# Redesigning the interface of a minibinder against UPF0235 protein HZB57_06975

The target was the UPF0235 protein HZB57_06975 from Pseudomonadota.

Target sequence: MNTSESRWYHWDGADLILAVHLQPRARQDEIVGAHGDRLKIRITAPPVDGKANAHLIRFLAATCGVATSAVELLAGTSGRDKRVRIRAPRQLPPPLPPQPNP

Starting minibinder, 93 residues: SDEEAVFRFVRRNARSDDDILDLLFAALREEWRERGEPEDPEFGDDEWRAFGNMFEALQYAMRGDFDAARRIIRGMRDAPRFLRRMRRVIRNA

A model of the two together, with the target as the first chain:
């Protein structure tokens, strides 16, 4: 059983799974912090699902030091609540603790 | 009608998604101002859905497919208010 699981993230092997609450049309891209069962992320993209999703993928790829192809939207293709897989991240988003078994 | 005015304006004047977005945000800023909202209030679920649906409808209008645009508008509870505000923005531009 994976013991690193939390409300807004868990590890699936080397992959990081995030539950995201997305705030569009922000002044700048930033990770705000935990917000209920989700990680609140501000992005500059408009609240249009295709644009917001693409922008979120690019932002997380850059944040985690991976190619955009390593970031996959698992759920929430529409709306502001998303689930995302990040394959083998090289860097972790600020509020995450280090992976238990690096 | 507000719908016809907005669709015709978009068909004649919008060249890209950015032109549609500019119109939509101008309409929202006027609504937020009238409600006394902060300059950039956070989008709720209903607002996100309404924005996305109207954006899709106006994409159809930009391409000249007013029937597809109308089908989307017919499913939106808040479409008349949104269209009225966009028409107002168009007249004041």
């Amino acid at each position: 059983m994976n013991t690193s699981e939390s409300r807004w993230y868990h590890w699936d092997g080397a992959d990081l799974i995030l539950a995201v609450h997305l705030q569009p049309r922000a002044r700048q891209d930033e990770i705000v912090g935990a917000h209920g069962d989700r990680l609140k992320i501000r992005i500059t993209a408009p609240p249009v699902d295709g644009k917001a999703n693409a922008h979120l993928i690019r932002f997380l790829a850059a944040t985690c030091g991976v190619a955009t192809s390593a970031v996959e939207l698992l759920a929430g293709t529409s709306g502001r609540d998303k689930r995302v897989r990040i394959r083998a991240p090289r860097q972790l988003p600020p509020p995450l603790p280090p992976q238990p078994n690096p | 009608s507000d719908e016809e005015a907005v669709f015709r304006f978009v068909r004649r004047n919008a060249r890209s998604d950015d032109d549609i977005l500019d119109l939509l945000f101008a309409a929202l800023r006027e609504e937020w101002r009238e409600r006394g909202e902060p300059e950039d209030p956070e989008f709720g679920d209903d607002e996100w859905r309404a924005f996305g649906n109207m954006f899709e409808a106006l994409q159809y209008a930009m391409r000249g497919d007013f029937d597809a645009a109308r089908r989307i508008i017919r499913g939106m509870r808040d479409a008349p208010r949104f269209l009225r505000r966009m028409r107002r923005v168009i007249r004041n531009a």

Every structure and outcome described here came from a computational prediction, and none was measured in a laboratory.

## Trial 1: D17W and F25W

D17W and F25W, both in the binder's second helix, ranked lower than the starting design, which remained the incumbent. D17 had formed a salt bridge with target K51, while F25 had rested against target R25 and P46. The model could not place the variant with confidence. Lost charge pairing or excess bulk may have been responsible, but the two mutations were not separated.

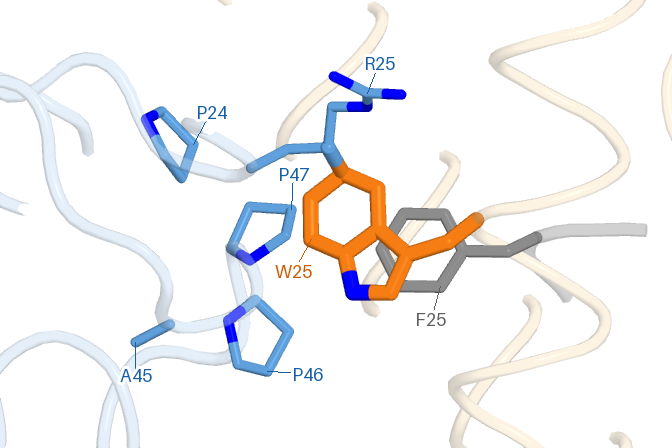
F25W beside target P24, R25, A45, P46 and P47, with the old side chain in gray, the new one in orange and target residues in blue. In every panel, a dashed line is a polar contact in that particular model; a bond that most other predictions lack is treated as absent in the text.

## Trial 2: F43Y

With F43Y, computed binding went down sharply. From the loop between the binder's second and third helices, F43 had lain against target P24 and P47 and made a backbone hydrogen bond to target R80. Tyrosine adds only a hydroxyl, yet no reliable binding mode emerged. A polar group may be costly to bury beside those nonpolar proline rings.

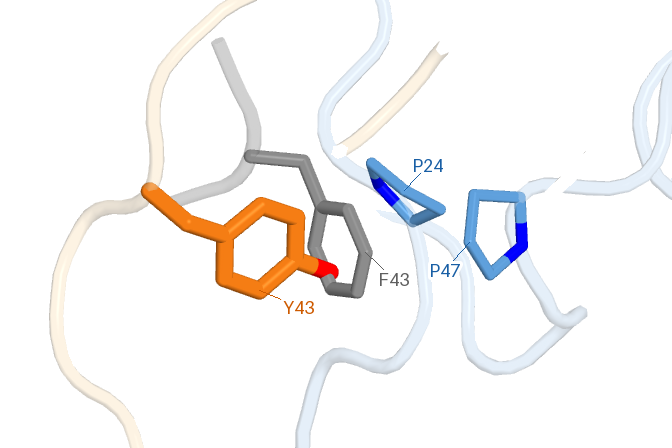
F43Y near target P24 and P47, with the variant overlaid on the earlier design's pose.

## Trial 3: L21F

L21F, in the second helix, was predicted to be strongly deleterious. The leucine had touched target P46, whereas the variant had no trustworthy placement. Both side chains are hydrophobic, so the likely difficulty was shape, with a broad, rigid ring replacing a smaller branched chain.

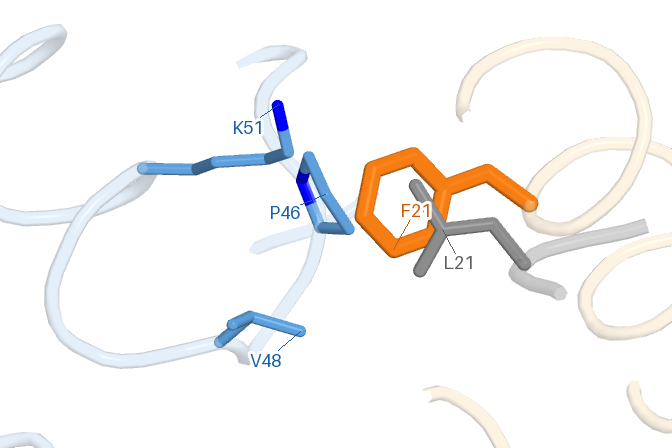
L21F with target P46, V48 and K51.

## Trial 4: W48T

The third-helix mutation W48T ranked far lower than the incumbent. W48 had nestled among target L22, P24, P47, A52, G79 and R80 and hydrogen-bonded to target D49. Threonine is much too small to fill the same space, which probably explains why the model no longer settled on a complex.

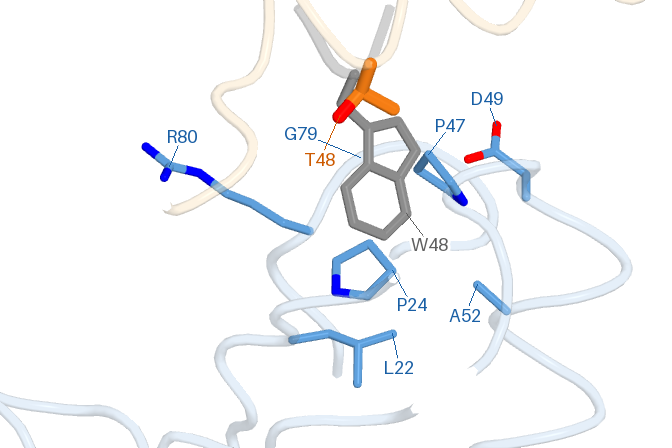
W48T among target L22, P24, P47, D49, A52, G79 and R80.

## Trial 5: R29D and E42D

Computed binding went up with R29D in the second helix and E42D in the loop, and this design became the incumbent. R29 had held a positive charge near target R25, and D29 turned that repulsion into a salt bridge. The shorter D42 kept the hydrogen bond to target H21 and the salt bridge to target K40, while adding contact with target Q23.

Nearby, binder E39 and D40 gained salt bridges to target R27, and D40 gained a backbone hydrogen bond to target Q23. The charge reversal is an appealing explanation, but neither mutation was tested alone.

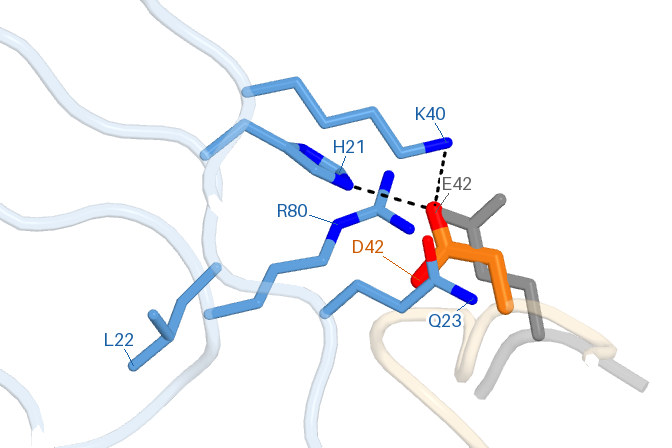
E42D with target H21, L22, Q23, K40 and R80.

## Trial 6: D17A, E39Y and F51W

Combining D17A, E39Y and F51W made the design much less likely to bind, by the model. D17 and E39 had paired with target K51 and R27, respectively, and F51 in the third helix had covered target P47 and V48. The variant's position was uncertain, leaving open whether the missing acids or the larger ring mattered more.

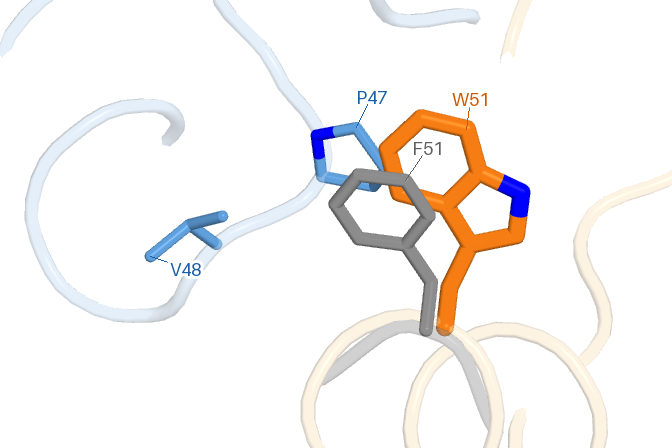
F51W next to target P47 and V48.

## Trial 7: F25Y

F25Y ranked higher and was carried forward. In the incumbent, F25 had contacted target R25, P46 and P47, and Y25 retained the contacts with R25 and P46. No new interaction accounted for the gain. Tyrosine may suit a site between an arginine and a proline because it combines a flat packing face with a polar edge.

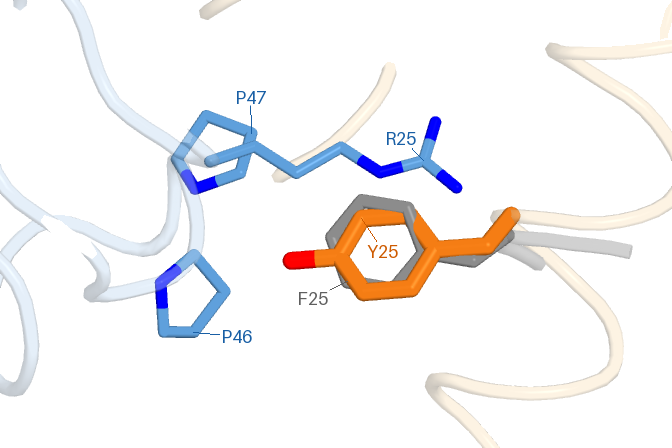
F25Y alongside target R25, P46 and P47.

## Trial 8: F43Y and M86L

Together, F43Y and M86L were predicted to be highly deleterious. M86, in the binder's fifth helix, had made no consistent contact with the target, while F43 had sat against target P24 and P47. No convincing complex formed. This echoed F43Y alone, although an effect of M86L on the binder's fold could not be excluded.

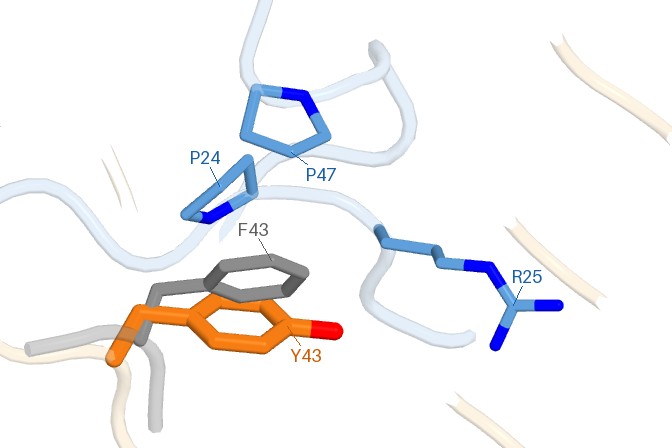
F43Y with target P24, R25 and P47.

## Trial 9: L21K and Y25A

L21K with Y25A sent computed binding steeply down. Both original side chains had leaned on target P46, and Y25 had also met target R25. The model found no dependable arrangement for the variant. Adding a charge and deleting a ring plausibly stripped the proline of its nonpolar cover.

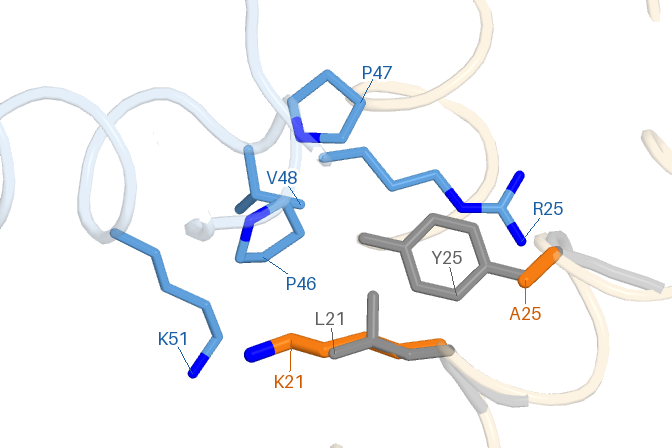
Y25A and L21K superimposed on the earlier design's pose, near target R25, P46, P47, V48 and K51.

## Trial 10: L21A, D42N and F51Y

The design carrying L21A, D42N and F51Y ranked far lower. Alanine shortened the side chain that had reached target P46, asparagine removed the charge paired with target K40, and tyrosine added a hydroxyl to the ring facing target P47 and V48. Any of these could have contributed, and the predicted complex was too uncertain to distinguish them.

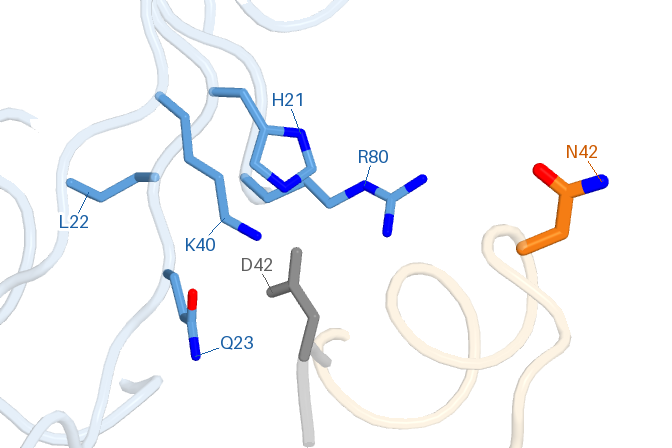
D42N near target H21, L22, Q23, K40 and R80, with the variant placed in the earlier design's pose.

## Trial 11: L21K and D42H

By the model, L21K plus D42H left the design far less likely to bind. L21 had contacted target P46, and D42 had engaged target H21, Q23 and K40. The new contacts could not be read reliably. Both mutations shifted the binder toward positive charge, probably a poor match for a surface rich in lysine and arginine.

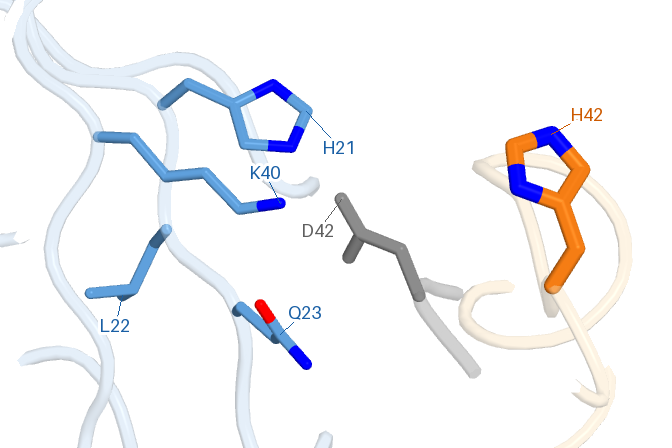
D42H overlaid on the earlier design's pose, beside target H21, L22, Q23 and K40.

## Trial 12: Y25Q and P41M

Computed binding fell a long way with Y25Q and P41M. Q25 still met target R25 but lost target P46, while loop position 41 only grazed target Q23 before and after. Elsewhere, binder D17 and F55 lost their interactions with target K51, binder L21 gained one, and binder L28 and F43 came against target R25. Losing the ring on the proline may have unsettled the interface, though this pair did not isolate that effect.

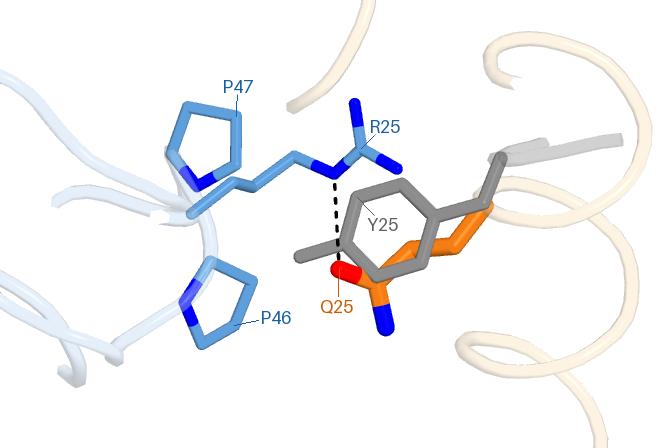
Y25Q with target R25, P46 and P47.

## Trial 13: W48L and G52F

The third-helix pair W48L and G52F was predicted to be severely deleterious. Leucine could offer neither the broad surface of W48 nor its hydrogen bond to target D49. G52 had only brushed target P47, and there may have been little room for a ring there. The variant could not be positioned with any certainty.

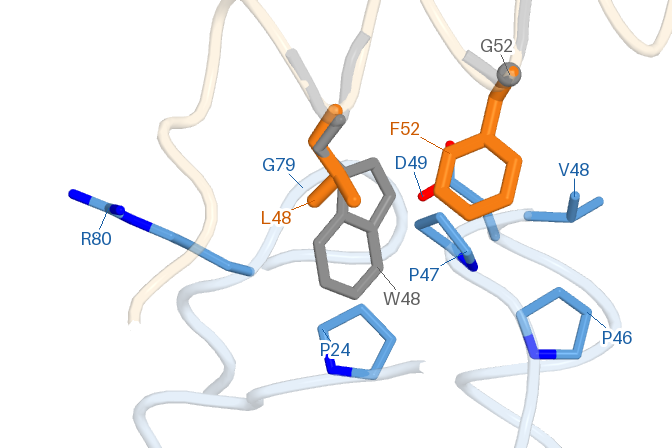
W48L and G52F mapped onto the earlier design's pose, with target P24, P46, P47, V48, D49, G79 and R80.

## Trial 14: F43Y

F43Y, now made alone in the incumbent carrying Y25, D29 and D42, ranked lower. This time the complex held, and Y43 reproduced the packing against target P24 and P47 and the backbone hydrogen bond to target R80. The contacts therefore did not explain the drop, although it was consistent with a penalty for burying the hydroxyl.

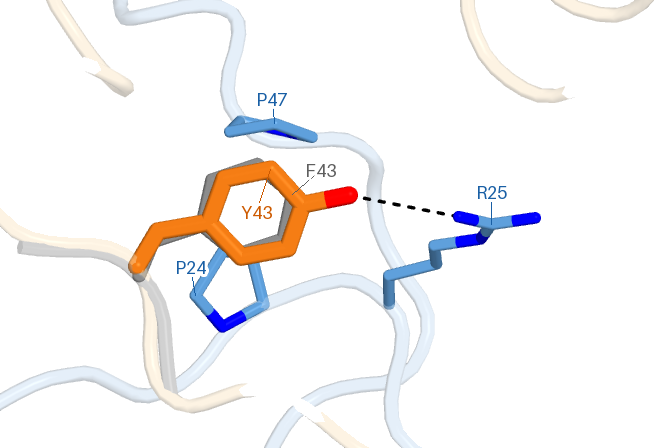
F43Y beside target P24, R25 and P47.

## Trial 15: L21I, G44D and F55H

The combination of L21I, G44D and F55H was predicted to be beneficial, and all three entered the incumbent. I21 kept the contact with target P46 and also reached target K51. H55, in the third helix, stayed against target V48 but gave up the contact F55 had made with K51. In the loop, D44 merely skimmed target R80, as the glycine had.

Isoleucine's different branching may have improved the fit, and an extra acid may have complemented the basic surface. No single mutation could be given the credit.

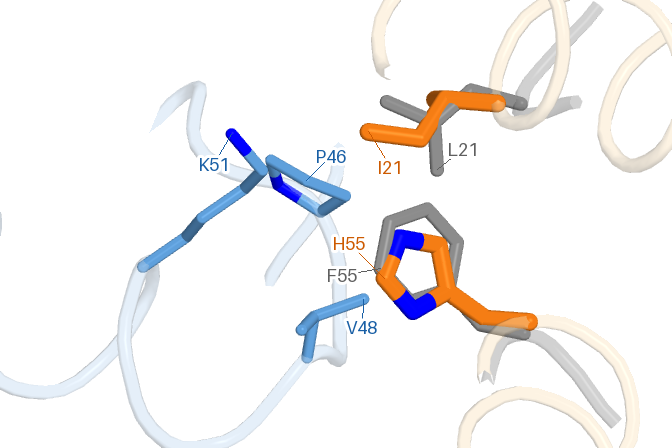
L21I and F55H with target P46, V48 and K51.

## Trial 16: E39P

The loop mutation E39P was predicted to be roughly neutral, so the incumbent was retained. By this stage E39 no longer held its earlier salt bridge with target R27, and P39 made only glancing contact with that arginine. Apparently there was little to lose or gain here.

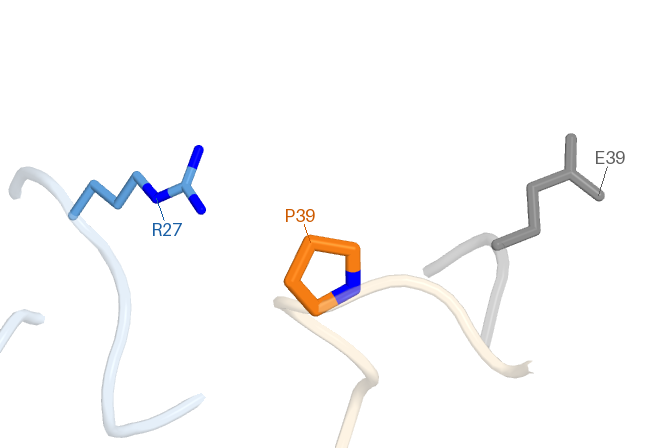
E39P near target R27, with the old binder overlaid on the new pose.

## Trial 17: Y25W, D44H and W48F

Y25W, D44H and W48F together ranked far below the incumbent. They enlarged the ring beside target R25 and P46, removed an acid near target R80, and took away the indole nitrogen available to target D49. No well-defined complex was predicted. Keeping both large positions aromatic was evidently insufficient in this combination.

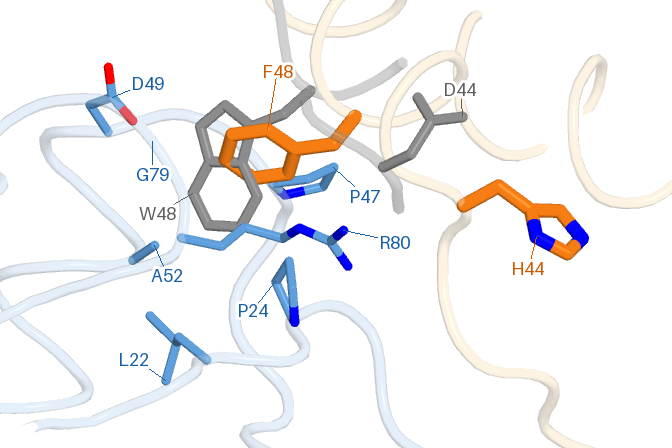
W48F and D44H among target L22, P24, P47, D49, A52, G79 and R80.

## Trial 18: Y25E

Y25E drove computed binding far down. E25 stayed against target R25 and even formed a salt bridge with it, while binder I21 gained contact with target V48. However, position 25 no longer touched target P46, just as with glutamine. This single mutation suggested that a ring against the proline was worth more than an additional charge pair.

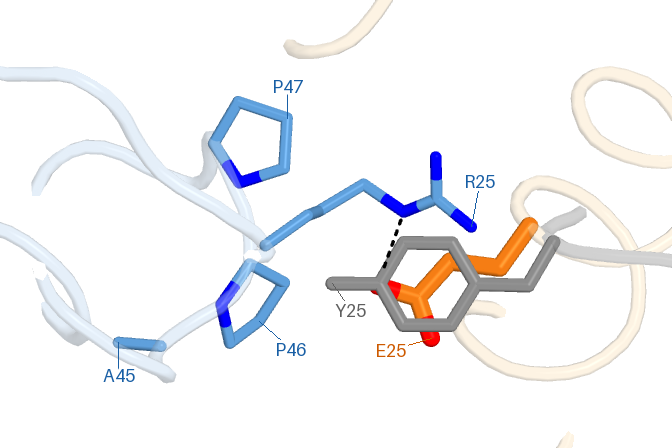
Y25E with target R25, A45, P46 and P47.

## The final design

The best design was the one from trial 15, which ranked far higher than the start and had a confidently predicted interface. It carried L21I, F25Y, R29D, E42D, G44D and F55H.

Final sequence: SDEEAVFRFVRRNARSDDDIIDLLYAALDEEWRERGEPEDPDFDDDEWRAFGNMHEALQYAMRGDFDAARRIIRGMRDAPRFLRRMRRVIRNA

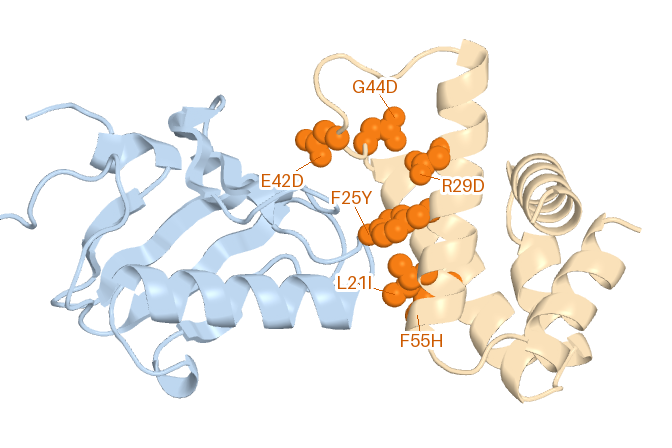
The whole final complex, with the target in pale blue, the binder in pale orange and the side chains that differ from the start as orange spheres.

## What this target wants from a binder

The predictions favored closely fitted, largely nonpolar packing around target P24, P46, P47 and V48. Binder W48 was central, combining broad contact with a hydrogen bond to target D49, and every design that replaced it ranked far lower. Around it, the model preferred phenylalanine at binder position 43, tyrosine at 25, and isoleucine or leucine at 21. Binder F51 covered target P47 and V48, while position 55 accommodated phenylalanine or histidine.

At the rim, the predictions favored acids facing the target's basic residues. In the final design, binder D17, D29, D40 and D45 paired with target K51, R25, R42 and R80, respectively. Binder D42 hydrogen-bonded to target H21 and touched target Q23, though its salt bridge to target K40 did not persist.

The clearest changes to avoid, each tested alone, were a hydroxyl on binder F43, phenylalanine at 21, threonine at 48 and glutamate at 25. Removing interface acids, adding lysine at 21, placing tryptophan at 25 and altering F51 also appeared unfavorable, but were only tried in combinations. Overall, the predictions favored adding complementary charge around the edge while keeping the packing against the target's prolines intact.